Minibinder design against a Cupin 2 barrel protein

A β-sheet face that mixes aliphatic and aromatic side chains poses a problem of fit: a binder has to cover the nonpolar surface while accommodating the arginines and exposed backbone groups around it. Here that face belongs to a Cupin 2 conserved barrel domain-containing protein from unclassified Betaproteobacteria, and the binder is a three-helix protein of 69 residues. Every structure and every change in binding below is a prediction, not a measurement.

Target sequence: MLAAFGVTRDLLAQDAVTSDPRSFRIVLDNERVRVLEYKSGPGLGVCGQGMHYHPDRVTVSLTEAKVKVTNTEGKTVVRDIPAGHVFYAPAETHSVENIGGSGTRIYIIELKGKDWKPGAA

Starting binder: MSFSSSGSATELAERVADVIIELFAKGIDDDDLEELIELAQRYAQSSDPPSPETLREFIRLLERLLARS

Modelled complex:
Amino acid sequence: MLAAFGVTRDLLAQDAVTSDPRSFRIVLDNERVRVLEYKSGPGLGVCGQGMHYHPDRVTVSLTEAKVKVTNTEGKTVVRDIPAGHVFYAPAETHSVENIGGSGTRIYIIELKGKDWKPGAA
Amino acid sequence: MSFSSSGSATELAERVADVIIELFAKGIDDDDLEELIELAQRYAQSSDPPSPETLREFIRLLERLLARS
């Protein structure tokens, strides 16, 4: 579908997996959920590279991190994420920089179905 | 039968992920999904590091959801 070329390109450029494909492993992918494991070395990425998109998701952090999160409006916050952190977040586009130097291992459980949205992707 | 892995927060968090993955693999319904999201929101304390006991309780609640589905 060529009419969606610009939209499709924006979706691909903003998707977290596309932003850092070698750091993701697909654990489960069915009609209801896509479960990703993100794993990256010390001082490297946290959940993608650059400004990227996540759908509605539950995130499980296996390792601690100190991160600088920047939203699409350029607003930045620094967060300390403990090992064992579990939380739900709605779909969003952001960039996340690793400023703590730790290695990263998280699971991202992307929710399809009624809460899944194509979003800014 | 309980898993006596009372290890690090990393090990307990991995069990959290495993139970959640199994819920989705078995086909979570909308009510259980809402409960999962609510538990995750209640559990998420960005200012407080999770204790092993808190993680074990979360695992127990998730396992209840799994057993019921």
């Amino acid at each position: 579908m060529l009419a969606a070329f610009g939209v499709t390109r924006d979706l691909l450029a903003q998707d977290a997996v596309t932003s850092d494909p070698r750091s993701f492993r697909i654990v489960l992918d069915n009609e209801r959920v896509r479960v990703l494991e993100y794993k990256s070395g010390p001082g490297l990425g946290v959940c993608g590279q650059g400004m990227h998109y996540h759908p509605d998701r539950v995130t499980v952090s296996l390792t601690e991190a100190k991160v600088k999160v920047t939203n699409t409006e350029g607003k930045t916050v620094v967060r300390d994420i403990p090992a064992g952190h579990v939380f739900y977040a709605p779909a969003e586009t952001h960039s996340v920089e690793n400023i703590g130097g730790s290695g990263t291992r998280i699971y991202i459980i992307e929710l399809k179905g009624k809460d899944w949205k194509p979003g800014a992707a | 039968m309980s898993f006596s892995s009372s290890g690090s927060a990393t090990e307990l968090a991995e069990r959290v992920a495993d139970v959640i993955i199994e819920l989705f693999a078995k086909g979570i319904d909308d009510d259980d999904l809402e409960e999962l999201i609510e538990l995750a929101q209640r559990y998420a304390q960005s200012s407080d590091p999770p204790s092993p006991e808190t993680l074990r309780e979360f695992i127990r609640l998730l396992e209840r959801l799994l057993a019921r589905s």

Each candidate is built from the reference, the best design so far, and compared with it. Replacements are always in the binder.

The first candidate combines I28W, Y43L and Q45N. In the starting binder, loop residue I28 makes a backbone hydrogen bond to target R32, while on helix 2, Y43 rests on target V86 and Q45 has no lasting contact. The candidate ranks worse. W28 lies against R32 without the hydrogen bond, L43 still meets V86, N45 stays free, and binder P50 loses target G84. The lost bond may matter, but the three effects cannot be separated.

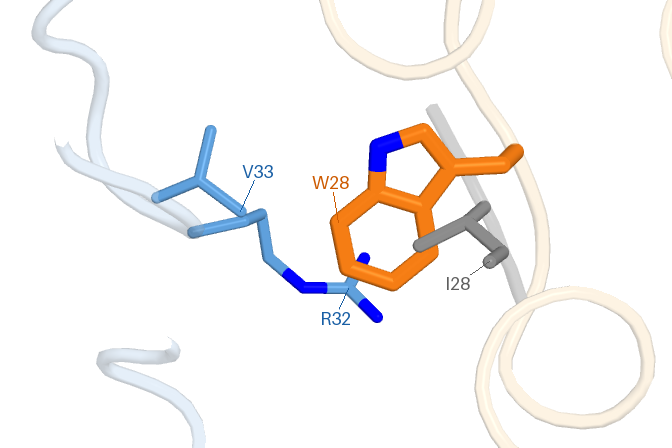
I28W beside target R32 and V33, with the old side chain in gray, the new one in orange and target residues in blue. In every panel, a dashed line is a polar contact in that particular model; the text follows the consensus of the predictions, so the two can differ.

D30E lengthens an acidic side chain on helix 2 that has no consistent partner on the target at this stage. The result is inferior by the score. The binder can no longer be placed reliably, so no contacts are available to explain it.

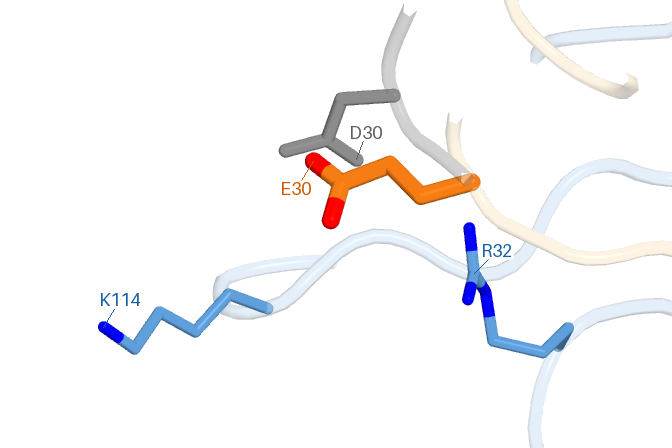
D30E with target R32 and K114.

F24Y adds a hydroxyl to a helix 1 ring that sits against target V33, I109 and L111. This candidate ranks far worse, and its binding mode is uncertain. A plausible reason is that these aliphatic neighbours offer the hydroxyl nothing in return for the water it sheds.

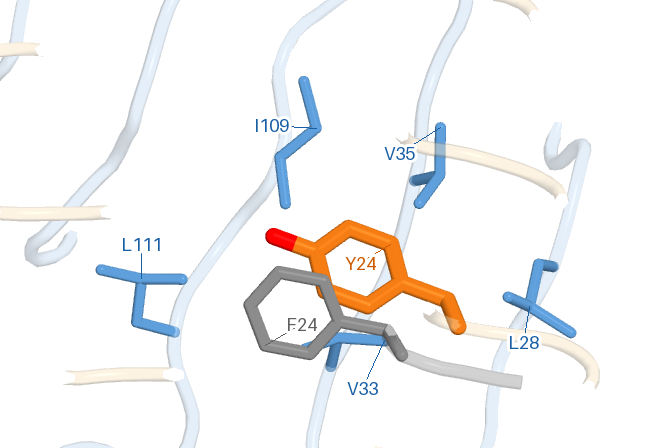
F24Y among target L28, V33, V35, I109 and L111.

P49N replaces a proline in the loop after helix 2 that only grazes target P82. It ranks better and becomes the reference. N49 touches P82 just as lightly, so the contacts do not explain the gain, though removing the proline ring may let the loop relax.

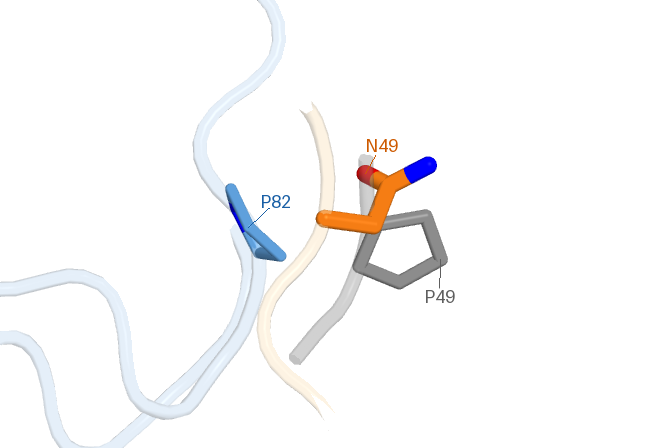
P49N next to target P82.

On helix 1, A17V enlarges an alanine that leans on target Y107. The candidate is superior by the score, and V17 is carried forward with N49. The valine reaches target V60 as well as Y107, although binder I21 gives up its own contact with Y107. The added methyl groups probably fill spare room between helix and sheet.

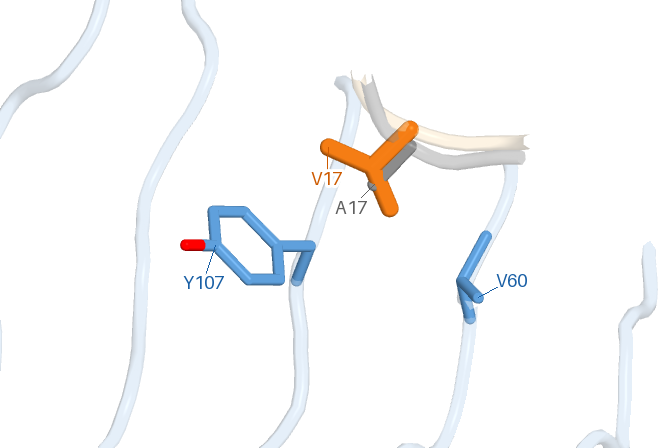
A17V with target V60 and Y107.

T10S removes a methyl group from a helix 1 residue that hydrogen-bonds to the backbone of target L62. The ranking is about the same, and the reference keeps T10. Serine makes the same bond, which suggests that the hydroxyl matters more here than the methyl.

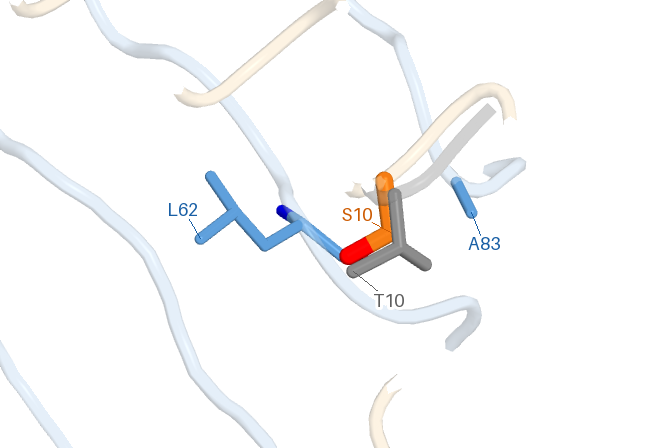
T10S beside target L62 and A83.

The next candidate carries T10L, E14Y and Q41Y. In the reference, T10 bonds to the backbone of target L62, its helix 1 neighbour E14 touches L62 and forms a salt bridge with target R105, and Q41 on helix 2 lies against target Y88. Together they rank worse. L10 touches L62 without the bond, Y14 keeps L62 but trades the salt bridge for a hydrogen bond to R105, and Y41 stays on Y88. Elsewhere, binder A40 gains target Y88 and binder N49 bonds to the backbone of target V86, while binder Y43 loses V86. Weaker polar anchoring of helix 1 is a possible cause, though no single replacement can be blamed.

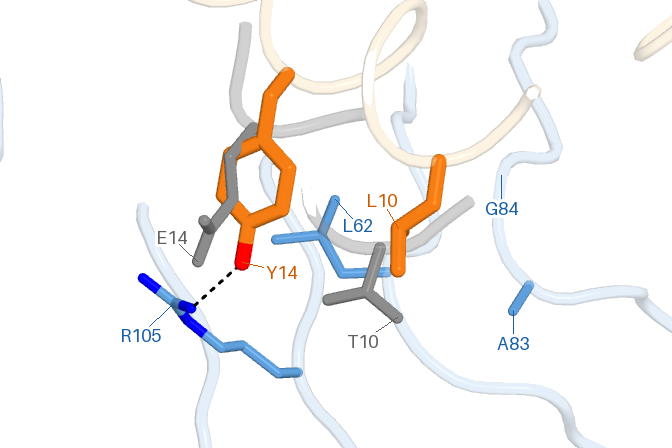
E14Y and T10L with target L62, A83, G84 and R105.

A13I puts a branched side chain on helix 1 where alanine lightly brushes target V60, S61, L62 and G84. By the score it is far inferior. I13 presses on target L62, A83 and G84, but binder T10 loses its hydrogen bond to L62 and binder A40 leaves target V58. The extra bulk seems to wedge the binder out of position.

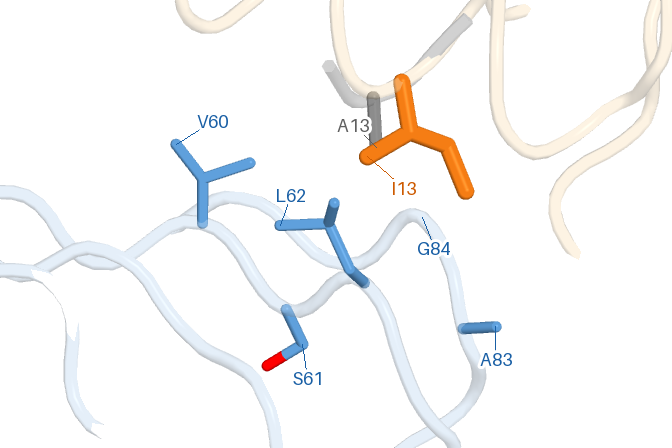
A13I among target V60, S61, L62, A83 and G84.

P50E exchanges a loop proline that rests on target P82 and G84 for a glutamate. It ranks worse. E50 makes no persistent contact, so the likely cost is a small patch of packing given up with nothing in its place.

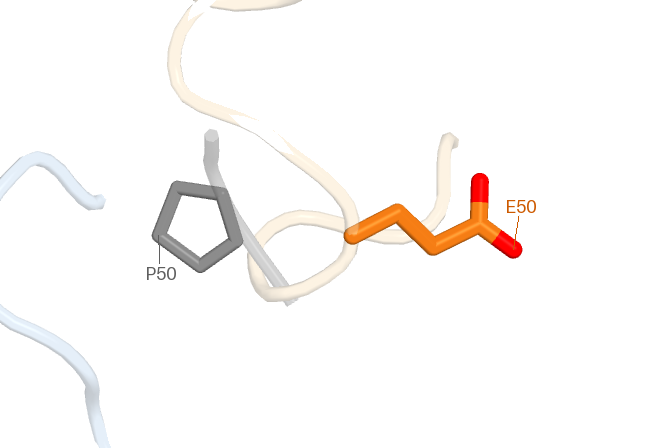
P50E, with the old binder laid onto the new pose and no target residue near enough to draw.

T10S returns, now with Q41I and Y43A on helix 2. The original residues meet the target at the L62 backbone, Y88 and V86, respectively. This combination is inferior to the reference by the score. S10 keeps the hydrogen bond, I41 stays on Y88 and binder A13 gains target G84, but A43 hardly reaches V86. Since T10S alone is neutral, the cost probably comes from helix 2, perhaps from losing the ring at position 43.

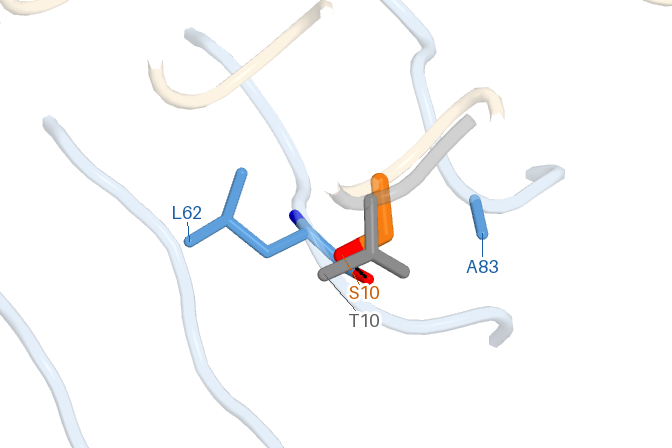
T10S in the combined candidate, with target L62 and A83.

A13F, D30Y and D48F introduce three aromatic rings at once. In the reference, A13 skims target V60, S61, L62 and G84, D30 now has a salt bridge with target R32, and loop residue D48 just reaches target P82. The candidate ranks far worse and yields no dependable model of the complex. Crowding at position 13 would agree with A13I, but removing the two acidic groups could also contribute.

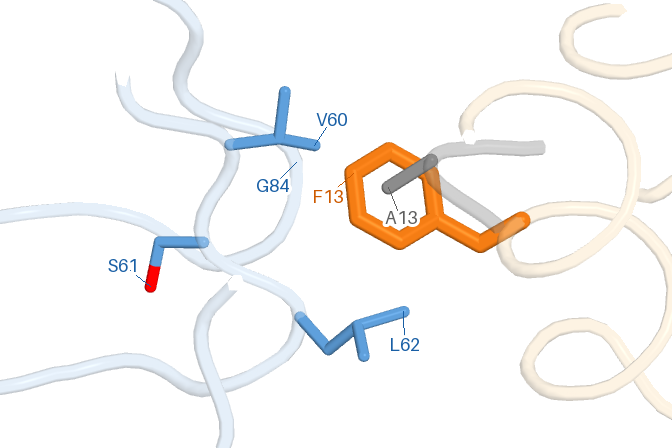
A13F with target V60, S61, L62 and G84.

F24Y is tried again on the current reference, where F24 lies against target R32, V33 and L111 and its backbone hydrogen-bonds to target N30. Once more it ranks far worse. Y24 keeps the same packing partners but lacks the bond to N30. The hydroxyl may be costly to bury, and accommodating it may shift the backbone.

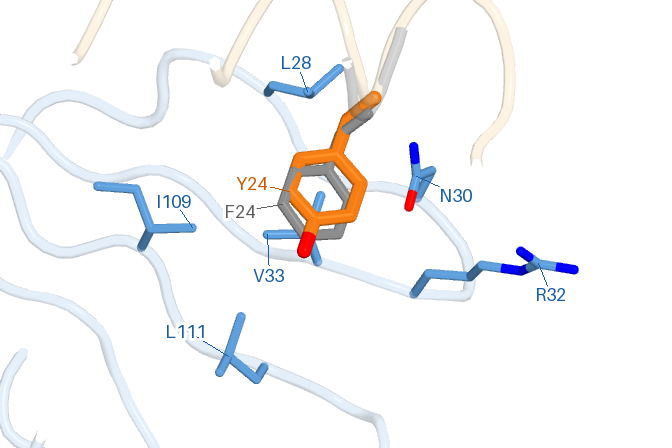
F24Y among target L28, N30, R32, V33, I109 and L111.

F24H puts a smaller, polar ring in place of that same phenylalanine, with its contacts to target N30, R32, V33 and L111. The score places it far below the reference, and its position on the target is unresolved. Taken with the tyrosine results, this suggests that the site needs a wholly nonpolar ring.

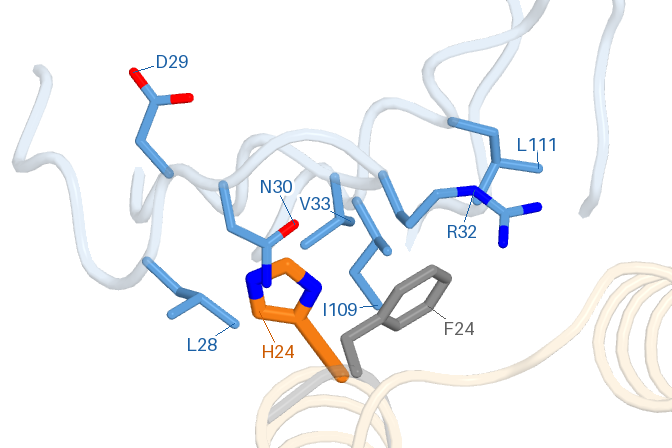
F24H laid onto the earlier design's pose, with target L28, D29, N30, R32, V33, I109 and L111.

I20F enlarges a helix 1 residue that sits on target I109. It ranks worse. F20 touches target V58 as well as I109, but binder F24 loses target R32 and binder Y43 loses target V86, while binder A13 gains target G84. The ring appears to win its new contact by disturbing the fit elsewhere.

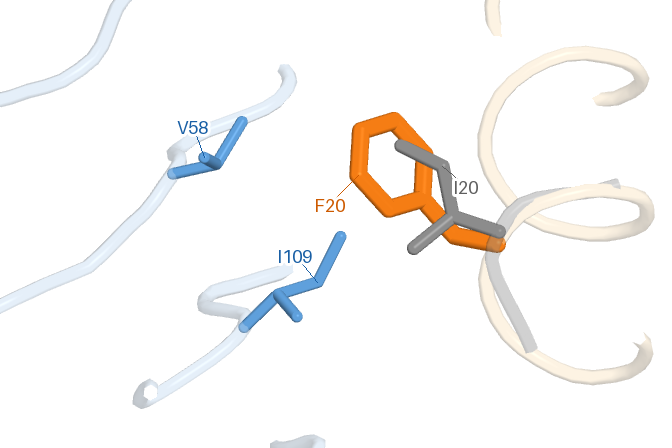
I20F with target V58 and I109.

Another candidate combines L33F, Q41F and P50G. On helix 2, L33 touches target L111 and Q41 touches target Y88, while loop residue P50 covers target P82 and G84. This one ranks far better, and all three replacements enter the reference. F33 lies against target R32 and W116, and F41 spans target Y88, P118 and G119. G50 only brushes target A83, G84 and H85, but its neighbour N49 now packs against H85 and hydrogen-bonds to it. Binder A13 gains target G84, whereas binder F24 loses target L111 and binder F58 loses target V86. The rings probably extend the interface onto the target's C-terminal loop, and glycine may let N49 settle against the strand. None of the three is tested alone, so the credit belongs to the set.

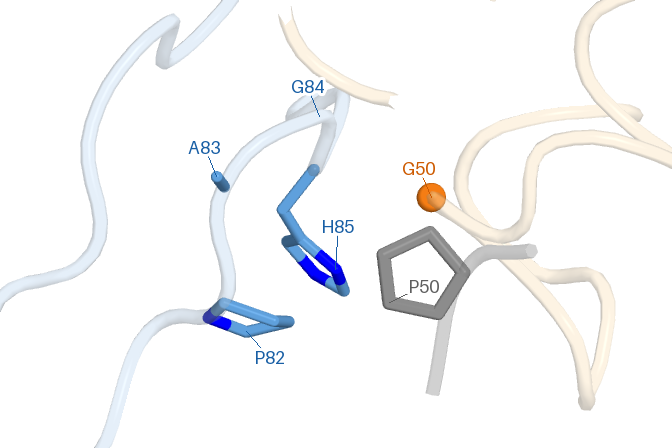
P50G beside target P82, A83, G84 and H85.

S6D adds a charge in the binder's N-terminal loop, where serine has no regular contact with the target. The candidate is about level by the score, and S6 stays. D6 also finds no partner, as expected for a position outside the interface.

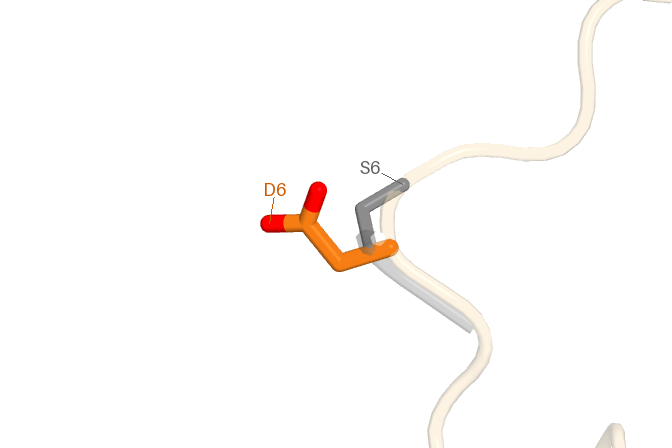
S6D, with no target residue close enough to show.

V17I adds one carbon to the helix 1 valine that rests on target V60 and Y107. It ranks worse. I17 keeps both partners and reaches target L62, but binder A13 loses target G84. With valine ranking above both alanine and isoleucine, the space here seems to suit an intermediate size.

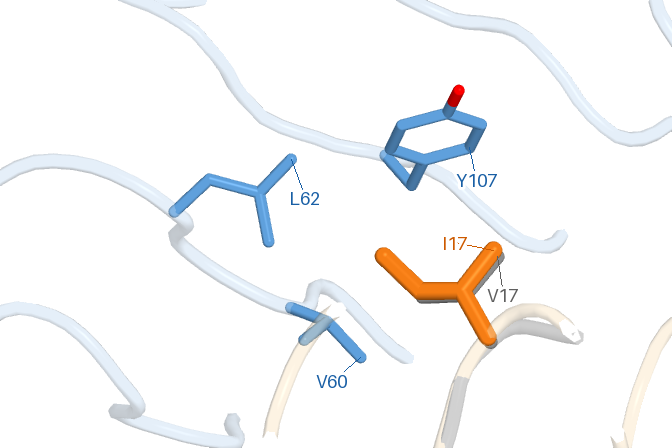
V17I with target V60, L62 and Y107.

The best design overall carries A17V, L33F, Q41F, P49N and P50G. It ranks far better than the starting binder, and its interface is predicted with confidence.

Final binder: MSFSSSGSATELAERVVDVIIELFAKGIDDDDFEELIELAFRYAQSSDNGSPETLREFIRLLERLLARS

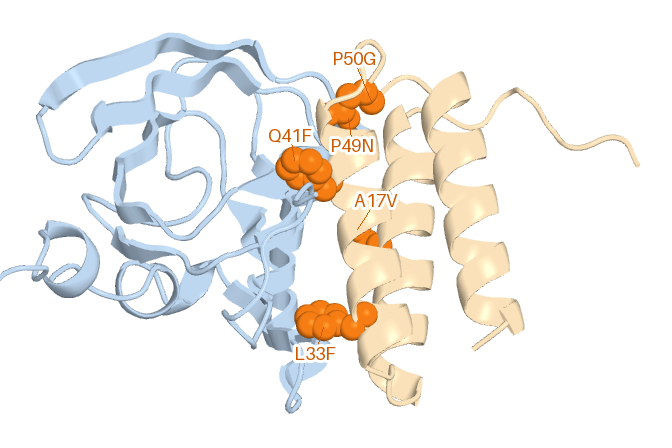
The whole final complex, with the target in pale blue, the binder in pale orange and the side chains that differ from the start as orange spheres.

Against this target, the predictions favor a helix 1 with closely sized nonpolar side chains: alanine at 13 against target G84, valine at 17 on target V60 and Y107, isoleucines at 20 and 21 on target I109 and V35, and phenylalanine at 24 on target R32 and V33. Polar contacts flank this strip. At one end, a hydroxyl at binder position 10 bonds to the backbone of target L62, and binder E14 pairs with target R105. At the other, binder D30 and the I28 backbone engage target R32.

On helix 2, the favored design has phenylalanines at 33 and 41 which, with binder E34, I37 and E38, cover target Y88 and the loop bearing W116, P118 and G119. Binder A40, Y43 and A44 lie on target V58, V86 and F87, respectively. In the following binder loop, asparagine at 49 hydrogen-bonds to target H85 and V86 beside glycine at 50, though the glycine and the two rings are supported only as a group.

The predictions disfavor bulk at binder position 13, isoleucine at 17, phenylalanine at 20, polar rings at 24, and glutamate at 30 or 50. On helix 1 especially, a larger side chain can reach more of the target and still lower predicted binding, so each new contact has to be weighed against those it displaces.